Effects of changes in a nanobody on its modelled interface with a HAD-IB family hydrolase

The surface covered by the nanobody is a mixed patch of the target, a HAD-IB family hydrolase from Alphaproteobacteria. Greasy residues and a proline lie among several basic side chains and a few acidic ones, and the chain's C-terminal tail forms one edge. The sequence shown may be one domain of the protein. Nothing here comes from the bench: the structures are predicted, and each effect is called from how a structure prediction model rates the modelled interface.

Target sequence: MTSAHLSSVPATAPDLVVFDLDQTITTNDTYVYFLLSVLRKRPWRLVYCIPLPFAVAMHKMGLRNNTWLKRVFLRAICGGCEREFVEQLGDDVAGRVISKKLRPGAIPVLERHKNRGDRIAIATASIDIYALAIAERLGIDKVDVLCTQAQWNGSKLTGDLASQNLYGSNKTRAVQNWAESAGRSDIDVAYSDHHSDFSLLESARHGVAVNPNDRLMKLASEADLEVVDWNVIG

Starting nanobody sequence: EVQLVESGGGLVQPGGSLRLSCTASGMISSIHFMGWYRQAPGNQRELAATIFDSGRTLYADSVKGRFTISRDKNTVYLQMNSLKPEDTAVYYCHLGISRGVDTGEFYWGQGTQVTVSS

Residues are numbered sequentially along each chain, so nanobody positions do not follow an antibody numbering scheme. In the starting model, CDR1 of the binder places H32 and F33 on the target's P108. In CDR2, F52 packs on I107 and E111, D53 hydrogen-bonds to N115, and R56 forms a salt bridge with E111 while also reaching K114 and N115. In CDR3, D102 pairs with R112, and F106 packs on V232 and I233 in the tail. Framework residues E46, L47 and D61 contact K100, S99 and R137 respectively. Each variant below is compared with the best design so far, which at first is this starting nanobody.

Under F52->P + F106->W, binding to the target is predicted to be much worse than for the starting design. F52 is the CDR2 side chain on I107 and E111, and F106 is the CDR3 side chain on V232 and I233. The model gives the variant no trustworthy placement, so its new contacts cannot be read. Proline is smaller than phenylalanine and restricts the backbone, which may cost CDR2 its hold, but the two changes are not separated. The starting design is kept.

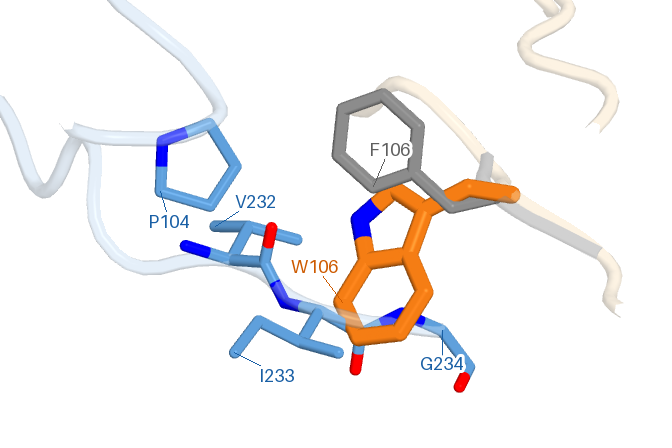
Close-up of F106->W in the binder, laid onto the earlier design's pose, with the old side chain in gray, the new one in orange and the target's P104, V232, I233 and G234 in blue. Only one of the repeated predictions is pictured each time, with dashes for its possible hydrogen bonds; the text goes by what most predictions agree on, which may be fewer bonds.

The R56->Y variant, set against the starting design, is predicted to be a much weaker binder of the target. R56 sits in CDR2, where it packs on E111 and K114, pairs with the charge of E111 and hydrogen-bonds to N115. With tyrosine there, the predicted arrangement is too uncertain to interpret. A likely reason is that tyrosine, being uncharged, cannot replace the salt bridge to E111. Arginine stays.

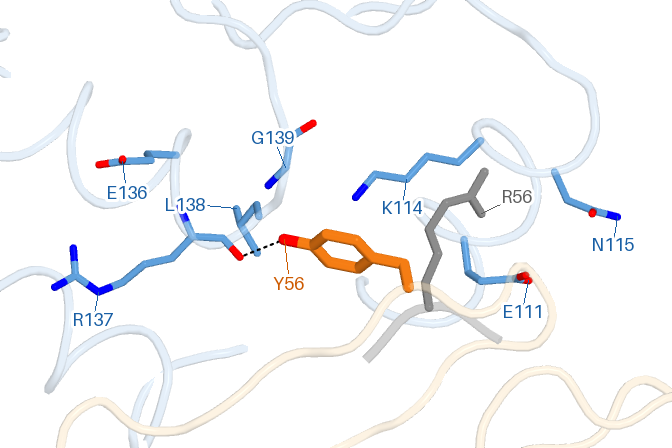
Close-up of R56->Y in the binder, with target residues including E111, K114, N115 and R137.

The F106->Q variant is probably a better binder than the starting design, by a plain margin. In CDR3, F106 packs on V232 and I233; Q106 keeps only the contact with V232. Elsewhere, the side chain of the binder's Q44 gains a hydrogen bond to the backbone of K100. The contacts do not clearly explain the gain, since the new residue itself touches less of the target. Q106 is carried forward in the best design so far.

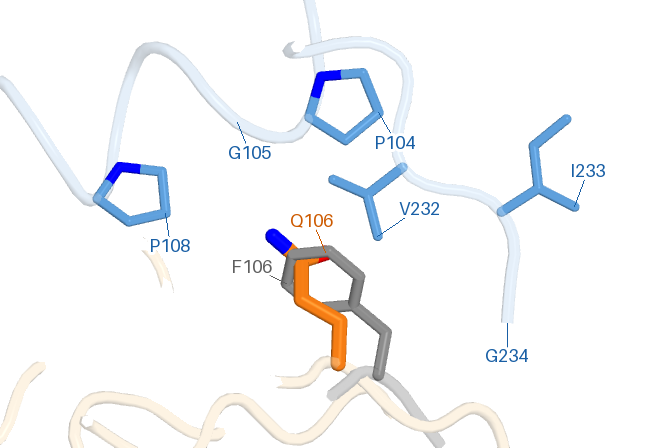
Close-up of F106->Q in the binder, with target residues including P104, P108, V232 and I233.

Carrying F52->Y + V101->I, the binder is expected to attach to the target far less firmly than the best design so far. F52 packs on I107 and E111 from CDR2, while V101 in CDR3 makes a backbone hydrogen bond to R112. No dependable pose emerges for the pair, so neither new side chain can be assigned contacts. Tyrosine adds a polar hydroxyl to a ring that rests partly on greasy I107, which may be unfavorable, though V101->I could equally be responsible. Both changes are dropped.

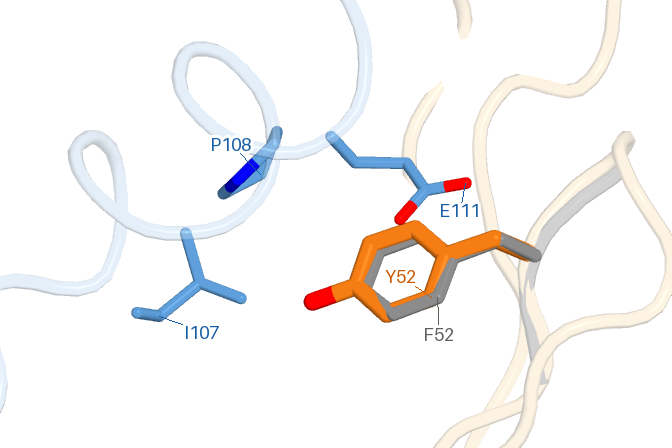
Close-up of F52->Y in the binder, laid onto the earlier design's pose, with the target's I107, P108 and E111.

The predicted affinity of the H32->Y + R56->Y + L58->F variant, set against the best design so far, comes out far behind. H32 packs on P108 from CDR1. In CDR2, R56 holds E111, K114 and N115, and L58 lies close to I98, I107 and R137 with little real contact. The modelled complex is again too unsure to show what the three aromatic side chains do. Loss of the positive charge at 56 is a plausible contributor, as R56->Y alone is also predicted to be harmful, but the shares of the other two remain unknown. None of the three is kept.

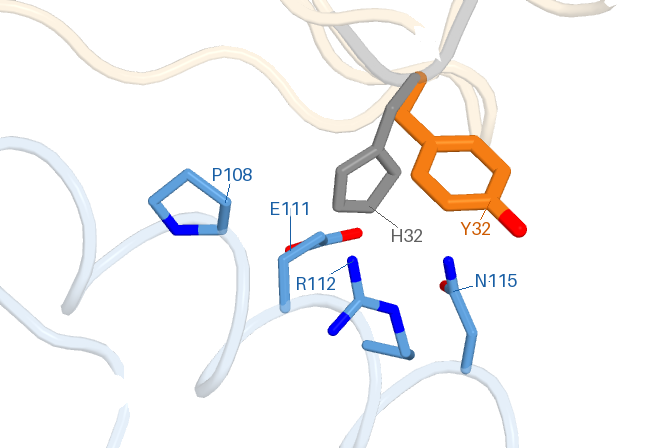
Close-up of H32->Y in the binder, laid onto the earlier design's pose, with the target's P108, E111, R112 and N115.

Under D102->F, binding to the target is predicted to be worse than for the best design so far. D102, in CDR3, makes a backbone hydrogen bond to R112 in that design. F102 loses this bond and packs on H113 instead. H32 now packs on R112, and S98 hydrogen-bonds to it. One inference is that a large greasy ring resting on H113 alone does not repay the lost bond. The aspartate is retained.

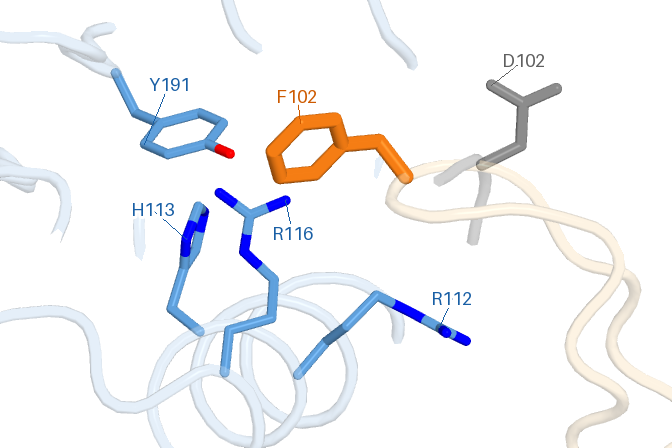
Close-up of D102->F in the binder, with the target's R112, H113, R116 and Y191.

The D53->E + Y59->S + D102->L variant, set against the best design so far, is predicted to be a weaker binder of the target. In CDR2, D53 hydrogen-bonds to N115, whereas E53 has no lasting contact with the target; residue 59 is only near I98 before and after. In CDR3, L102 packs on Y191 but gives up the backbone bond to R112. H32 gains packing on R112, and L58 on I98 and I107. The lost polar contacts at 53 and 102 may outweigh these gains, but the three changes cannot be ranked. The best design stays as it was.

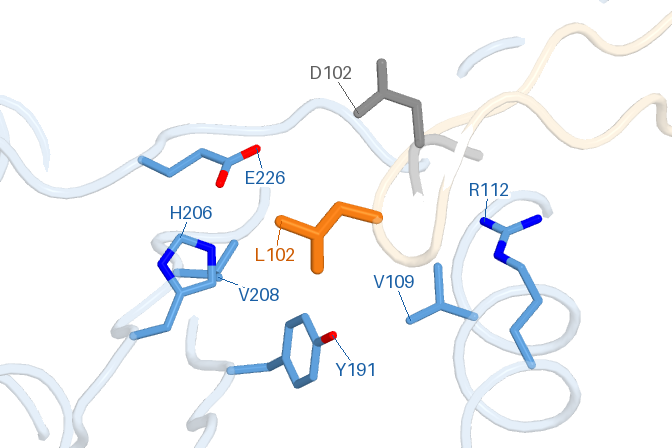
Close-up of D102->L in the binder, with target residues including R112, Y191, V208 and E226.

The R56->E + T103->R variant is probably a much worse binder than the best design so far. R56 is the CDR2 partner of E111, and T103 is a CDR3 residue lying near G105, V109 and R112. The model cannot settle how this variant sits, so no new contacts are available. Glutamate at 56 would face E111 with like charge, a likely problem, although arginine at 103, close to the basic R112, may also contribute. Neither change is adopted.

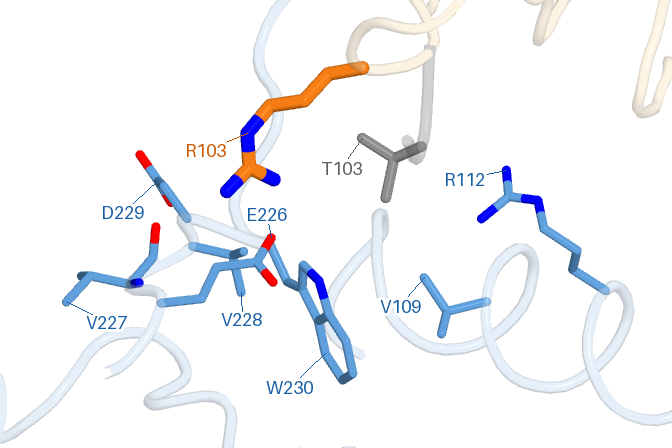
Close-up of T103->R in the binder, laid onto the earlier design's pose, with target residues including V109, R112, E226 and W230.

Carrying R56->N, the binder is expected to attach to the target less firmly than the best design so far. N56 still packs on E111 and hydrogen-bonds to it, but the salt bridge is gone, along with the contacts to K114 and N115. H32 gains packing on R112 and F52 on P108. Asparagine is shorter than arginine and carries no charge, which probably explains why it holds less of this surface. Arginine remains at 56.

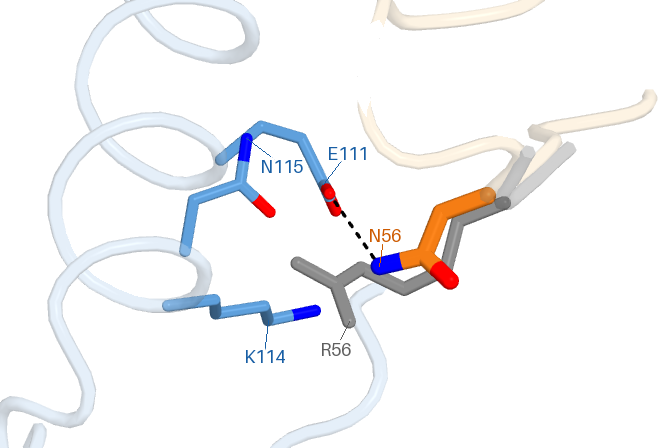
Close-up of R56->N in the binder, with the target's E111, K114 and N115.

The predicted affinity of the R56->D variant, set against the best design so far, comes out far behind. The change replaces the long, positive side chain that pairs with E111 by a short, negative one. The model offers no reliable binding arrangement, so the contacts of D56 are unknown. Repulsion between D56 and E111 is the likely reason. The best design again keeps R56.

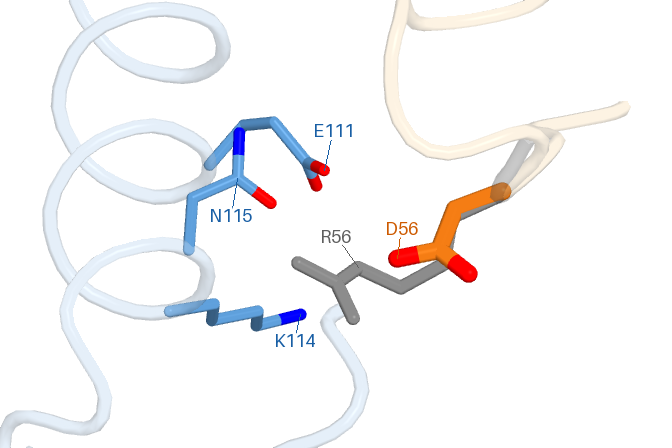
Close-up of R56->D in the binder, laid onto the earlier design's pose, with the target's E111, K114 and N115.

Under H32->E + S98->Q, binding to the target is predicted to be much better than for the best design so far. H32 packs on P108 from CDR1; E32 forms a salt bridge with R112 instead. In CDR3, S98 has no lasting contact, and Q98 comes only just within reach of R112. L58 gains packing on I98, and D102 a salt bridge with R116, while R56 loses its packing on E111 and D61 its packing on R137. An acidic side chain suits the positive charge of R112, which may explain much of the gain, but the changes come together and neither can be given the credit. Both E32 and Q98 are carried forward with Q106.

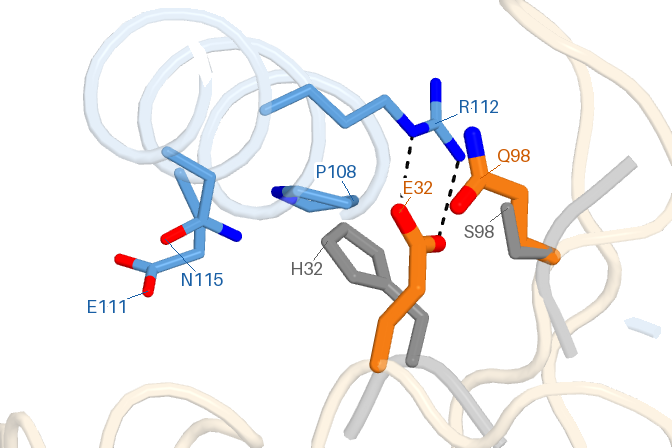
Close-up of H32->E + S98->Q in the binder, with the target's P108, E111, R112 and N115.

The G104->A variant, set against the best design so far, is predicted to be a weaker binder of the target. G104 lies in CDR3 near R112, and A104 lies near R112, I233 and G234 without firm contact. The losses are at its neighbors: D102 gives up both its backbone hydrogen bond to R112 and its salt bridge with R116, and Q106 no longer packs on P104. The added methyl group may shift the loop enough to cause this. Glycine is kept.

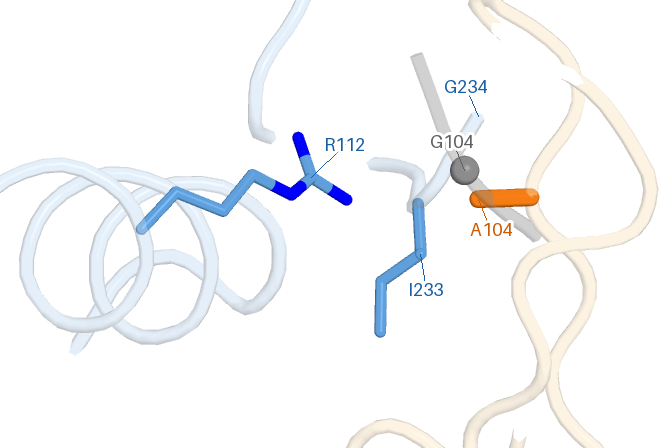
Close-up of G104->A in the binder, with the target's R112, I233 and G234.

The D102->F + G104->S + E105->R variant is probably a better binder than the best design so far, by a plain margin. All three positions are in CDR3. D102 makes a backbone hydrogen bond to R112 and a salt bridge with R116; F102 packs on M1, Y191, V208 and E226, and its backbone bonds to W230. S104 and R105 make only marginal contacts. Q98 now packs on R112, and the backbones of G100 and V101 hydrogen-bond to it. The broad packing of the F102 ring may help, but this is a different setting from the earlier D102->F variant, and the three changes are not separated. All three join E32, Q98 and Q106 in the best design so far.

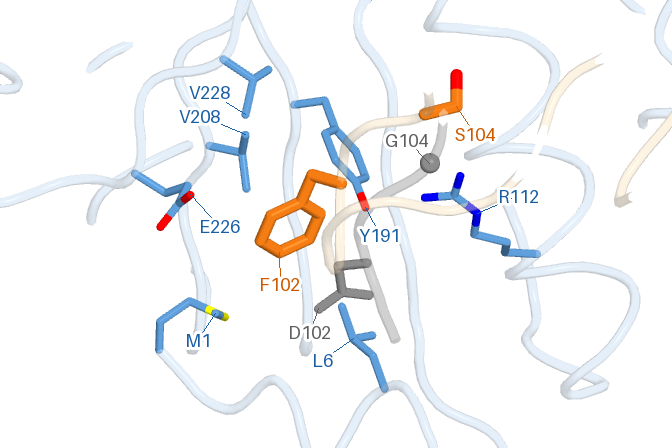
Close-up of D102->F + G104->S in the binder, with target residues including M1, R112, Y191, V208 and E226.

Carrying L58->Y, the binder is expected to attach to the target less firmly than the best design so far. L58 packs on I98 from CDR2. Y58 packs on I107 instead and hydrogen-bonds to E111 and K114, so it gains polar contacts of its own. Nearby, however, R56 loses its packing on K114 and its hydrogen bond to N115, and Q44 no longer packs on K100. The larger, more polar side chain probably crowds R56. Leucine stays at 58.

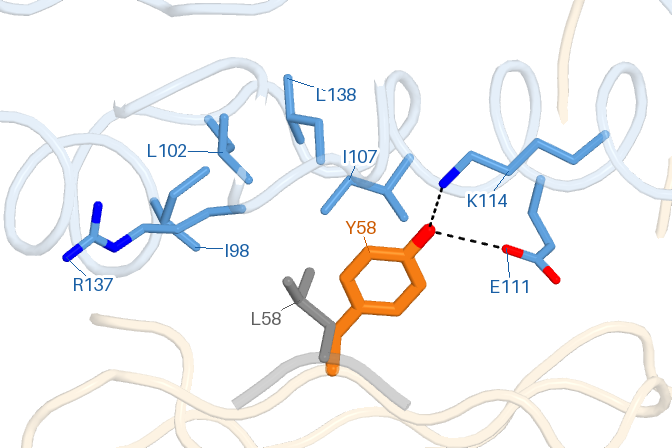
Close-up of L58->Y in the binder, with target residues including I98, I107, E111 and K114.

The predicted affinity of the E32->D + F102->G variant, set against the best design so far, comes out far behind. D32 keeps the salt bridge with R112 but loses the packing on it. G102 keeps the backbone hydrogen bond to W230 but has no side chain to cover M1, Y191, V208 and E226. Q106 also loses its bond to the backbone of P104. Removal of the ring at 102 is the most visible loss and a likely cause, although the shorter acid at 32 may add to it. E32 and F102 are both retained.

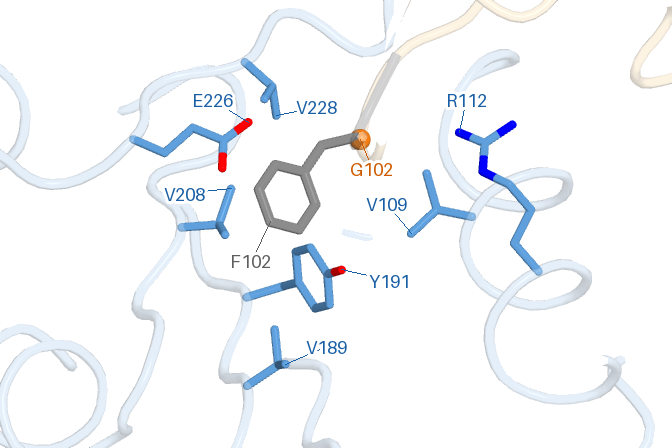
Close-up of F102->G in the binder, with target residues including R112, Y191, V208 and E226.

Under F102->H, binding to the target is predicted to be about the same as for the best design so far. H102 still packs on Y191, V208 and E226 and keeps the backbone bond to W230. It loses the contact with M1 and gains hydrogen bonds to Y191 and E226. Histidine is also aromatic, and its new polar contacts may offset the lost packing. With no predicted advantage, the change is not carried forward.

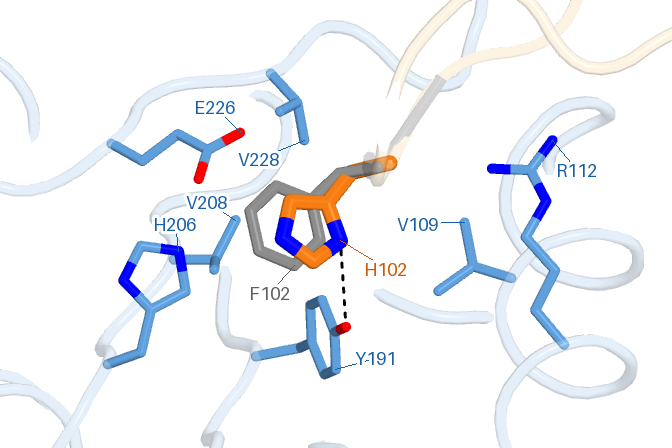
Close-up of F102->H in the binder, with target residues including R112, Y191, V208 and E226.

The F33->L + Q98->E + F102->Y variant, set against the best design so far, is predicted to be a roughly equivalent binder of the target. L33 still packs on P108, E98 still packs on R112, and Y102 keeps Y191, V208, E226 and the backbone bond to W230, losing only M1. S104 gains packing on P108, while D61 loses G95 and Q106 loses its bond to the backbone of P104. The side chains largely preserve the contacts they replace, which fits the small net effect, though opposing effects could also cancel. The best design is unchanged.

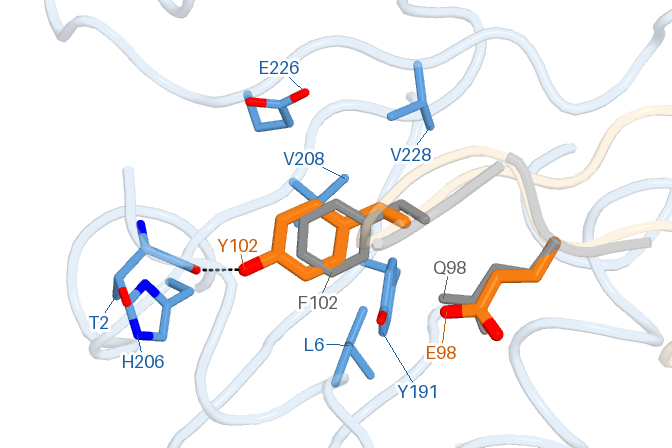
Close-up of Q98->E + F102->Y in the binder, with target residues including L6, Y191, V208 and E226.

The overall best is therefore the design carrying H32->E, S98->Q, D102->F, G104->S, E105->R and F106->Q, predicted to bind far better than the starting nanobody.

Final nanobody sequence: EVQLVESGGGLVQPGGSLRLSCTASGMISSIEFMGWYRQAPGNQRELAATIFDSGRTLYADSVKGRFTISRDKNTVYLQMNSLKPEDTAVYYCHLGIQRGVFTSRQYWGQGTQVTVSS

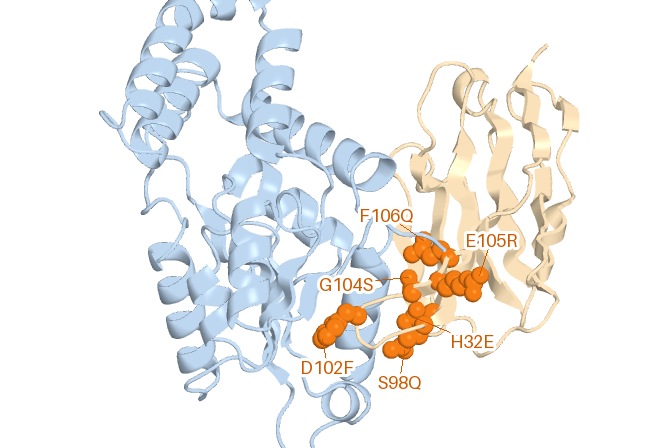
The whole final complex, with the target in pale blue, the binder in pale orange and the side chains that differ from the start as orange spheres.

Taken together, the predictions favor a binder that matches this target's charges and covers its greasy patches. The clearest lesson is at binder position 56, which needs a long, positive side chain for E111: asparagine, aspartate and tyrosine each do worse alone, and the acidic ones are best avoided. At 32, an acid facing R112 is favored, with glutamate the better supported choice, though it arrives with S98->Q. At 102, an aromatic side chain over Y191, V208 and E226 suits the final setting, where phenylalanine, histidine and tyrosine look similar; the same phenylalanine does worse in an earlier setting, so its value depends on the surrounding loop. Leucine at 58, on I98, is preferred to tyrosine. Glutamine at 106 is favored over phenylalanine, for reasons the contacts leave open. Phenylalanine at 52, on I107 and E111, is prudent to keep, although both of its replacements are tested alongside other changes. At 104, alanine does worse alone, yet serine is accepted in combination, so small changes in this loop are best judged together with their neighbors.